Target, a NifU N-terminal domain-containing protein of the NIF FeS cluster assembly system (Bacteroidota/Chlorobiota group): MDETLFNDLNQMKQTEEDILRNIGYSDKALSMLAKHLNFGEMDNPDITLKYQSSCSDVLILYLKYDKERILDAKYEYIGCIGLEAAASALTEMIKGKTLQDALKINFQDVLSFLEGIPQSKYECIHLALTTLKEGIKIYENK

Starting design, a 65-residue minibinder: GIPPEVRRILKKYGIEYEEDPDGDPNEPMPVSPEAMKKMTVFERYILEQWWEGVAARRRERRARR

Predicted starting complex, target first:
Amino acid sequence: MDETLFNDLNQMKQTEEDILRNIGYSDKALSMLAKHLNFGEMDNPDITLKYQSSCSDVLILYLKYDKERILDAKYEYIGCIGLEAAASALTEMIKGKTLQDALKINFQDVLSFLEGIPQSKYECIHLALTTLKEGIKIYENK
Amino acid sequence: GIPPEVRRILKKYGIEYEEDPDGDPNEPMPVSPEAMKKMTVFERYILEQWWEGVAARRRERRARR
Repeated sequence: MDETLFNDLNQMKQTEEDILRNIGYSDKALSMLAKHLNFGEMDNPDITLKYQSSCSDVLILYLKYDKERILDAKYEYIGCIGLEAAASALTEMIKGKTLQDALKINFQDVLSFLEGIPQSKYECIHLALTTLKEGIKIYENK
Repeated sequence: GIPPEVRRILKKYGIEYEEDPDGDPNEPMPVSPEAMKKMTVFERYILEQWWEGVAARRRERRARR
């Protein structure tokens, strides 16, 4: 007896993407996830930043850096698709920036770039920003 | 038991998994980076929801001591 409201039910066969949108992933976030934007190891990175959270999520950022600007950025991770979305966004946002300008990126900047992810995944944005900011601080203090 | 949808995804990508109710609640999902690259976003979401359930049940089991 699952059939029901005919007009709505012909449209109720939601694509899998519609389910993800309903829980809070924007079209932009889903597009970045589908193509694995910036995911992967980098050949000969100039800077490698790593952070492991208390719940065992891991983010590794690889930066190509010419001593002035970030020329390219990639990442690897252990965690959820929310962390992948946050890392894809952050690595895209930092391309072309100086390290000091990258440090200015805040939570709302990343969330706005993503155009939304589920609130339950906001901690993934914080983890990505922590990885970047703490890693840059360590790099600059060497 | 492993839900039928999860079992289908695991089989599709050749992932063998044996249930361990006493396992570490913080254990990462047993999916290789290679498999993750091949999965759709929805398949990854389904496995993520399942794995959170595994972690929650493991935490409850430890708390009952």

The target's site includes a largely nonpolar helical surface (Ile19, Leu20, Ile23, Leu33, Ala34), loops bearing His36, Phe39 and Tyr77 to Cys80, and the charged Glu16, Glu84 and Lys121. The binder meets it mainly through its third helix. All structures and binding outcomes here come from a model, and none is measured. Each candidate makes one edit to the binder's working design, the best so far, and is compared with it.

Q: What does p.Phe42Arg do in the third helix?

A: Computed binding goes down sharply. Phe42 rests against the target's Glu16 and Ile19, whereas the arginine candidate cannot be placed reliably. A charged side chain probably substitutes poorly for the ring beside Ile19, even with a glutamate nearby.

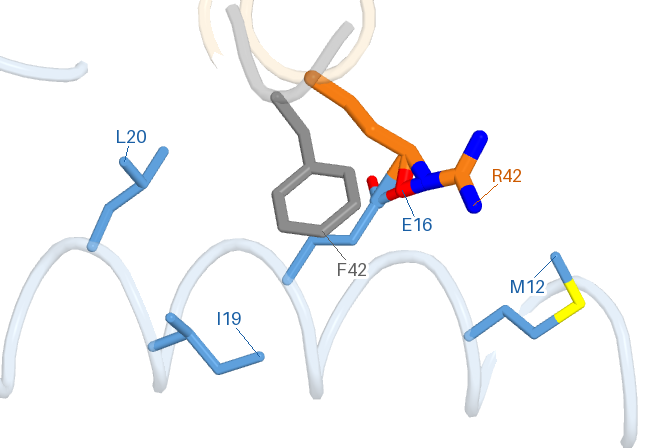
The p.Phe42Arg edit near Glu16, Ile19 and Leu20, with the old side chain gray, the new one orange and target residues blue. In every panel, a dashed line is a polar contact in that particular model; a bond that most other predictions lack is treated as absent in the text.

Q: How does the loop edit p.Thr40His fare?

A: It is computed to be unfavorable. Thr40 only grazes the target's Glu16, and with histidine the binding arrangement is uncertain. Threonine may help cap the helix that follows, a role target contacts would not reveal.

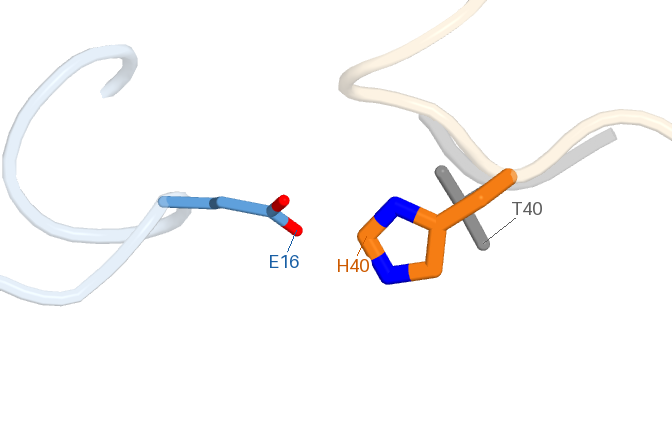
The p.Thr40His edit beside the target's Glu16.

Q: And p.Pro33Val, in the second helix?

A: Computed binding goes up. Pro33 has no lasting contact, but valine reaches the target's Phe39, and the binder's Phe42 adds a contact with Leu20. Covering an aromatic ring with a nonpolar side chain is a likely source of the gain. Val33 joins the working design.

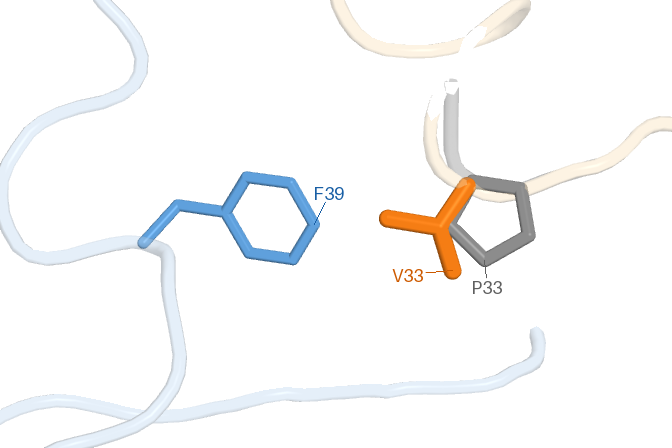
The p.Pro33Val edit with the target's Phe39.

Q: What follows from p.Met36Ser?

A: Computed binding is about the same. Met36 merely brushes the target's His36, Phe39 and Tyr77, and serine brushes only His36, so there seems little to lose. Methionine stays.

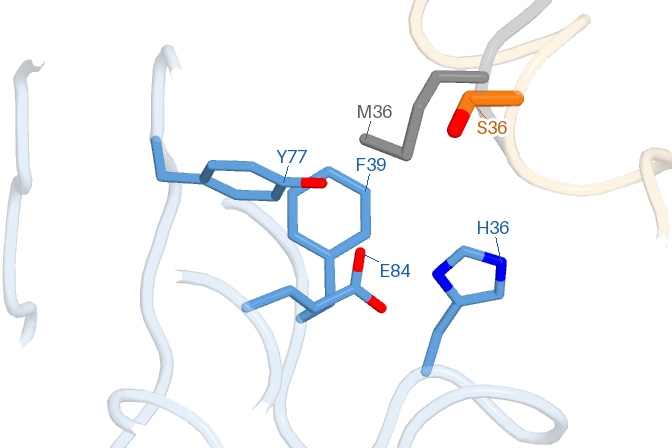
The p.Met36Ser edit among the target's His36, Phe39, Tyr77 and Glu84.

Q: What about its neighbor, with p.Lys37His?

A: The edit is computed to be roughly neutral. Lys37 lies against the target's Phe39 and hydrogen-bonds through its backbone to His36. Histidine loses that bond but leans on both rings, which may compensate. Lysine stays.

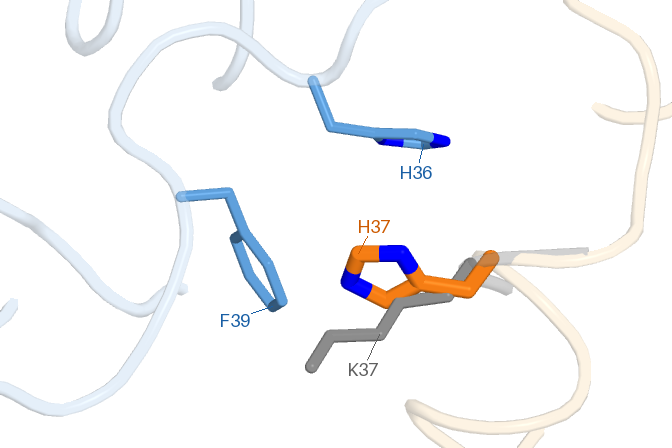
The p.Lys37His edit next to the target's His36 and Phe39.

Q: How does the third helix take p.Val41Ala?

A: The edit is expected to reduce affinity. Val41 nestles among the target's Leu20, Leu33 and Ala34. Alanine reaches only Leu33, and the binder's Phe42 also loses Leu20, suggesting that a lone methyl group underfills this spot.

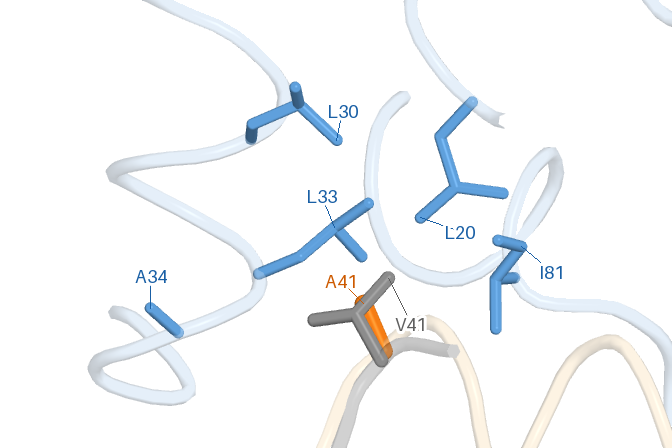
The p.Val41Ala edit among the target's Leu20, Leu33 and Ala34.

Q: And p.Val41Pro?

A: Computed binding goes down. Proline keeps the target's Leu33 and Ala34 but misses Leu20. The binder's Arg44 trades its hydrogen bond to the Leu33 backbone for one to Tyr77, and its Glu52 loses a salt bridge to Lys121. The rigid ring may shift how the helix sits.

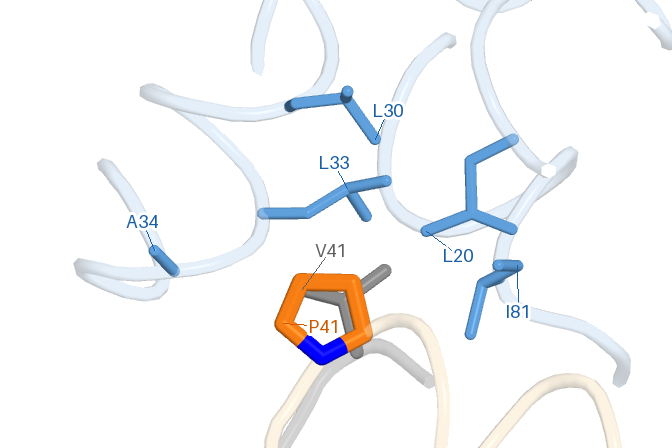
The p.Val41Pro edit with the target's Leu20, Leu33 and Ala34.

Q: What happens with p.Lys37Asp?

A: It is computed to be strongly unfavorable. The contact with the target's Phe39 and the hydrogen bond to His36 give way to a faint touch on His36. Short, charged aspartate probably cannot cover the aromatic ring as lysine's long carbon chain or a histidine can.

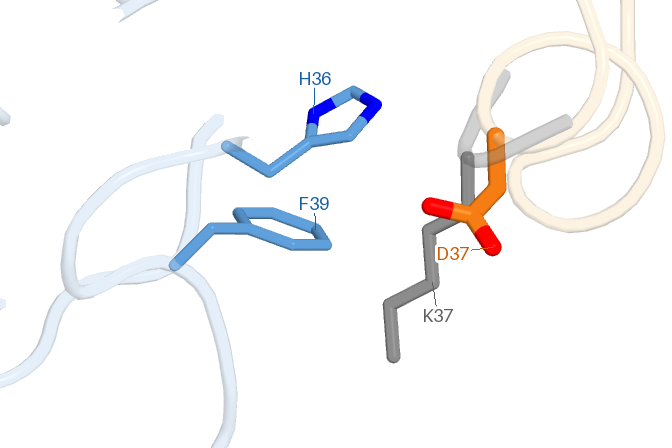
The p.Lys37Asp edit beside the target's His36 and Phe39.

Q: What is the effect of p.Glu34Pro, in the second helix?

A: It is expected to enhance affinity. Neither residue touches the target consistently, so contacts offer no explanation. Proline often suits a helix's first turn and may steady the binder's own shape. Pro34 enters the working design.

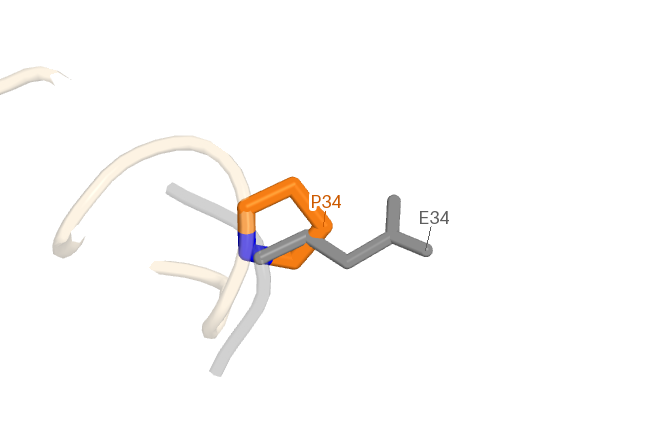
The p.Glu34Pro edit, with no target residue close enough to draw.

Q: How does p.Arg44Tyr turn out in the third helix?

A: Computed binding goes down steeply. Arg44 forms a salt bridge with the target's Glu84, hydrogen-bonds to the Leu33 backbone and lies against Ile81. Tyrosine keeps only Ile81, and the binder's Asn26 loses Ser56. The missing charge and hydrogen bond are the likely cost.

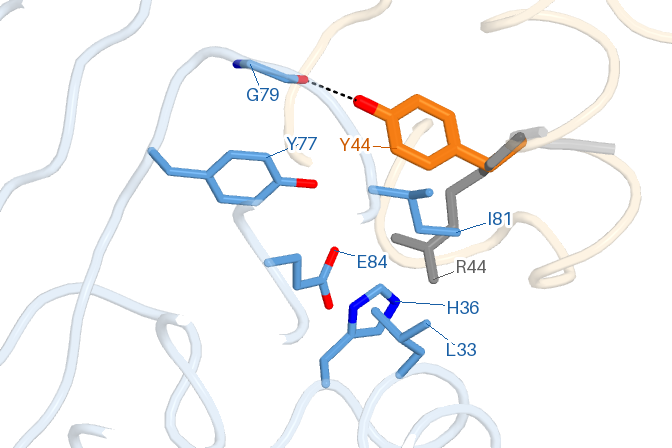
The p.Arg44Tyr edit near the target's Leu33, Ile81 and Glu84.

Q: What about the reverse swap next door, p.Tyr45Arg?

A: A large reduction in affinity is expected. Tyr45 covers the target's Leu20 and Ile23, while the arginine candidate has no dependable placement. As at binder position 42, a charge seems ill suited to these hydrocarbon side chains.

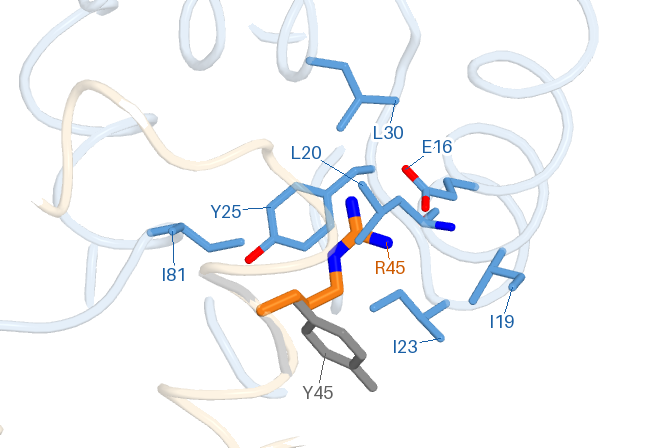
The p.Tyr45Arg edit laid onto the earlier design's pose, near the target's Leu20, Ile23 and Ile81.

Q: What does p.Asn26Arg do in a binder loop?

A: Computed binding goes down. Asn26 touches the target's Ser56, but arginine finds no stable partner, although the binder's Lys37 picks up its backbone bond to His36. Compact asparagine may fit this loop better.

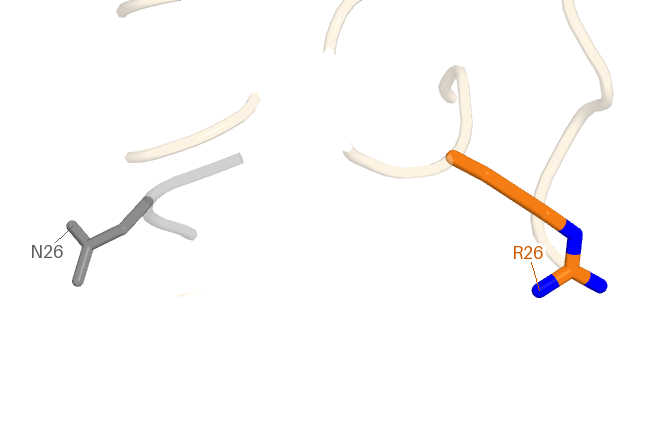
The p.Asn26Arg edit, with the old binder laid onto the new pose and no target residue close enough to draw.

Q: Where does p.Val41Thr lead?

A: Computed binding hardly moves. Threonine, branched and sized like valine, keeps the target's Leu20 and Leu33 while losing Ala34. Elsewhere, new contacts with Glu76, Tyr77 and Ile78 accompany losses at Ser56 and Ile81. Matching the shape may be enough to tolerate a hydroxyl. Valine stays.

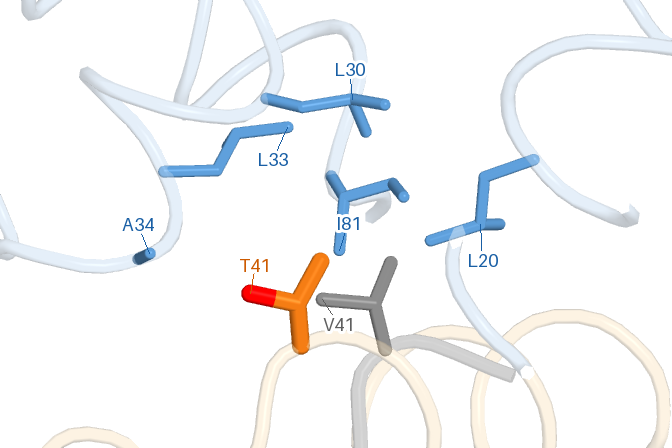
The p.Val41Thr edit among the target's Leu20, Leu33 and Ala34.

Q: How does the charge reversal p.Glu48Lys fare in the third helix?

A: It is computed to be highly unfavorable. Glu48 touches the target's Cys80 and Ile81 and hydrogen-bonds to the Ile81 backbone. Lysine keeps Cys80 but moves toward Tyr77 and Gly79, bonding to the latter's backbone. It cannot accept a backbone NH hydrogen bond as glutamate can, and may be repelled by the target's Lys121, which pairs with Glu48 in the starting design.

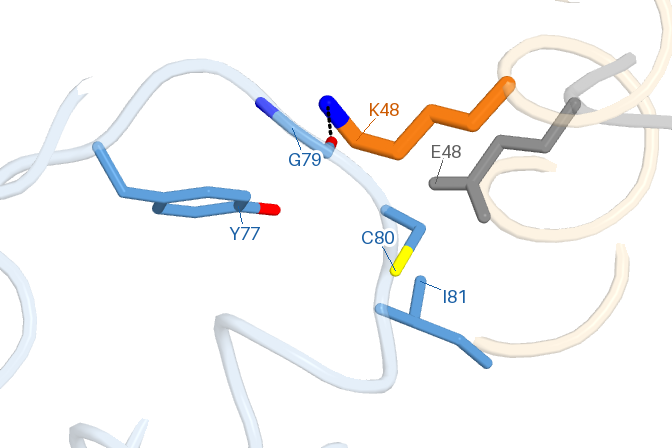
The p.Glu48Lys edit beside the target's Tyr77, Gly79, Cys80 and Ile81.

Q: What comes of p.Met36Val?

A: No real change in affinity is expected. In the current working design Met36 rests on the target's His36 and Phe39; valine only skims these, Tyr77 and Glu84. The binder's Arg44 switches its hydrogen bond from Leu33 to Tyr77. As with serine, methionine's contacts appear dispensable, but the edit is not adopted.

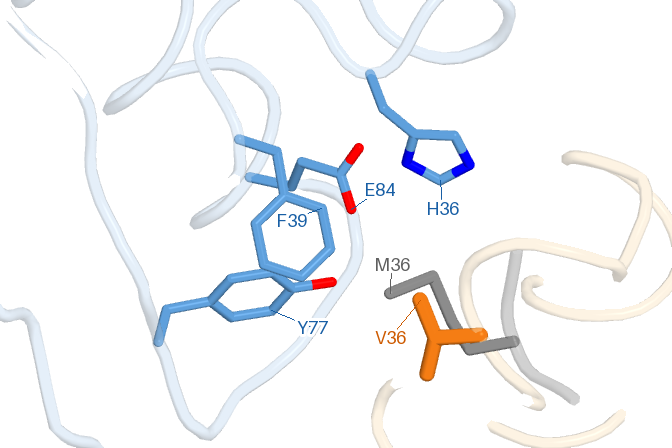
The p.Met36Val edit near the target's His36, Phe39, Tyr77 and Glu84.

Q: And p.Val41Ile?

A: Computed binding goes down. Isoleucine touches the same target residues as valine: Leu20, Leu33 and Ala34. However, the binder's Arg44 loses Ile81 and its loop contacts rearrange. The contacts do not settle the cause, though the extra carbon may crowd a spot sized for valine or threonine.

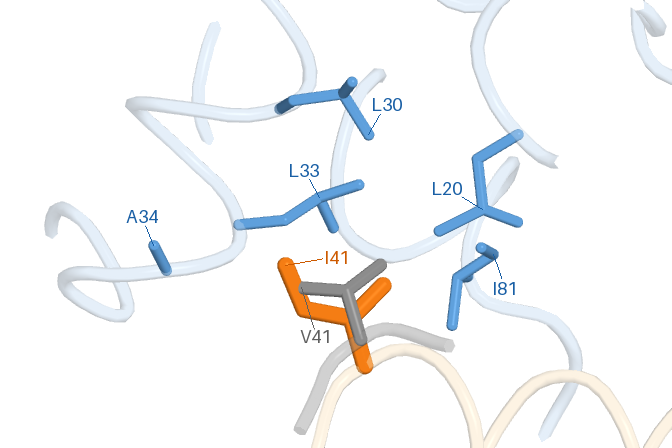
The p.Val41Ile edit with the target's Leu20, Leu33, Ala34 and Ile81.

Q: What does p.Lys37Arg bring?

A: It is expected to reduce affinity. Arginine keeps lysine's contact with the target's Phe39 and adds hydrogen bonds with His36 and the Phe39 backbone, while the binder's Met36 gains Tyr77 and its Asn26 loses Ser56. These changes leave the decline unexplained: extra hydrogen bonds do not guarantee better computed binding.

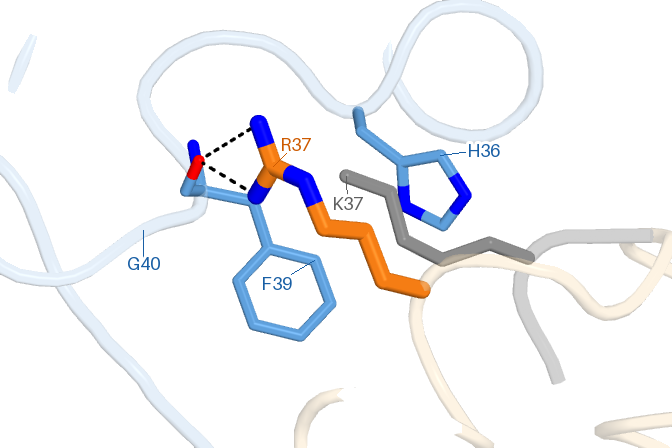
The p.Lys37Arg edit beside the target's His36, Phe39 and Gly40.

Q: How does p.Met36Tyr compare?

A: It is computed to be favorable. Where methionine meets the target's His36 and Phe39, tyrosine lies against Phe39, Ile78 and Glu84 and hydrogen-bonds to Glu84 and the Gly79 backbone. The binder's Met29 and Val33 also gain Gly79 and Ile78, respectively, though its Asn26 loses Ser56 and its Arg44 loses Ile81. A large ring with a hydroxyl tip apparently spans a gap that serine, valine and methionine cannot. Tyr36 is carried into the working design.

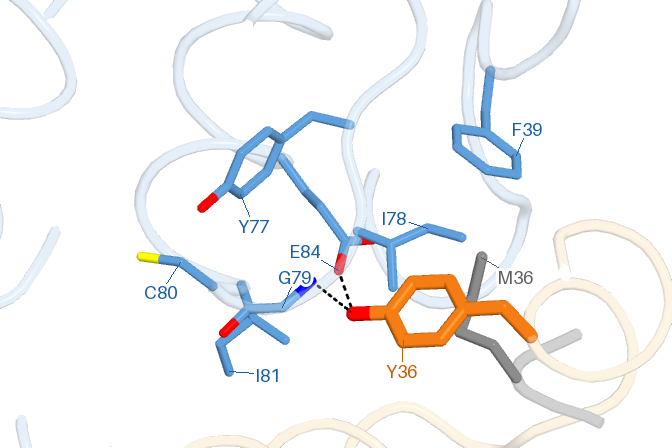
The p.Met36Tyr edit among the target's Phe39, Ile78, Gly79 and Glu84.

Q: What is the result of p.Val33Ala?

A: Computed binding goes down by a wide margin. Val33 touches the target's Phe39 and Ile78, and alanine holds neither. The binder's Tyr36 also loses Ile78 and its bond to Glu84, and Met29 loses Gly79. Valine seems to brace this cluster, with a reach that both alanine and the original proline lack.

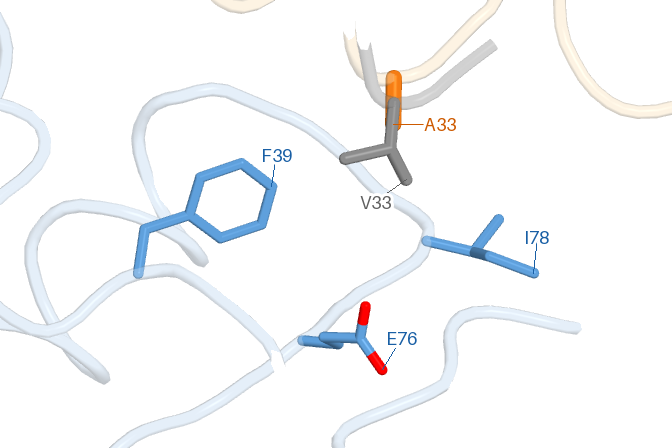
The p.Val33Ala edit near the target's Phe39, Glu76 and Ile78.

The best design overall carries p.Pro33Val, p.Glu34Pro and p.Met36Tyr. Its computed binding is far above that of the start, and its interface is predicted with confidence.

Final design: GIPPEVRRILKKYGIEYEEDPDGDPNEPMPVSVPAYKKMTVFERYILEQWWEGVAARRRERRARR

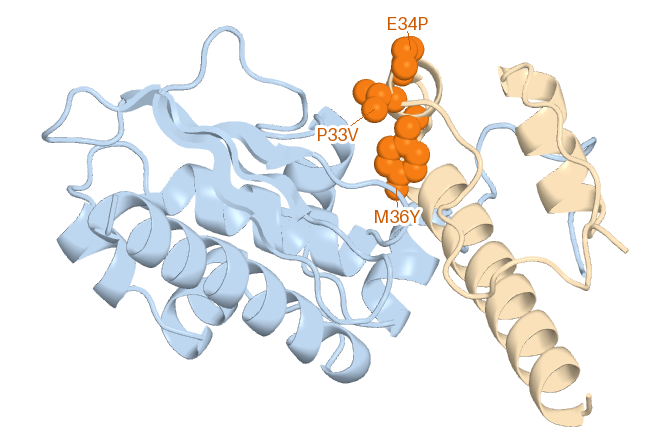
The whole final complex, with the target pale blue, the binder pale orange and side chains that differ from the start as orange spheres.

Against the target's nonpolar surface around Leu20, the predictions favor aromatic rings at binder positions 42 and 45 and a valine-sized, branched side chain at 41. On the polar side they favor the binder's Arg44, facing Glu84 and the Leu33 backbone, and its Glu48, facing Lys121 and the Ile81 backbone. Around the target's Phe39 and Ile78, they favor valine at binder position 33, tyrosine at 36, and lysine or histidine at 37. At the margins, the binder's Asn26, Thr40 and Pro34 are preferred to the alternatives tried.

In the binder, the predictions argue most strongly against arginine at 42 or 45, tyrosine at 44, reversed charges at 37 or 48, and alanine at 33. They also disfavor arginine at 37 and alanine, proline or isoleucine at 41.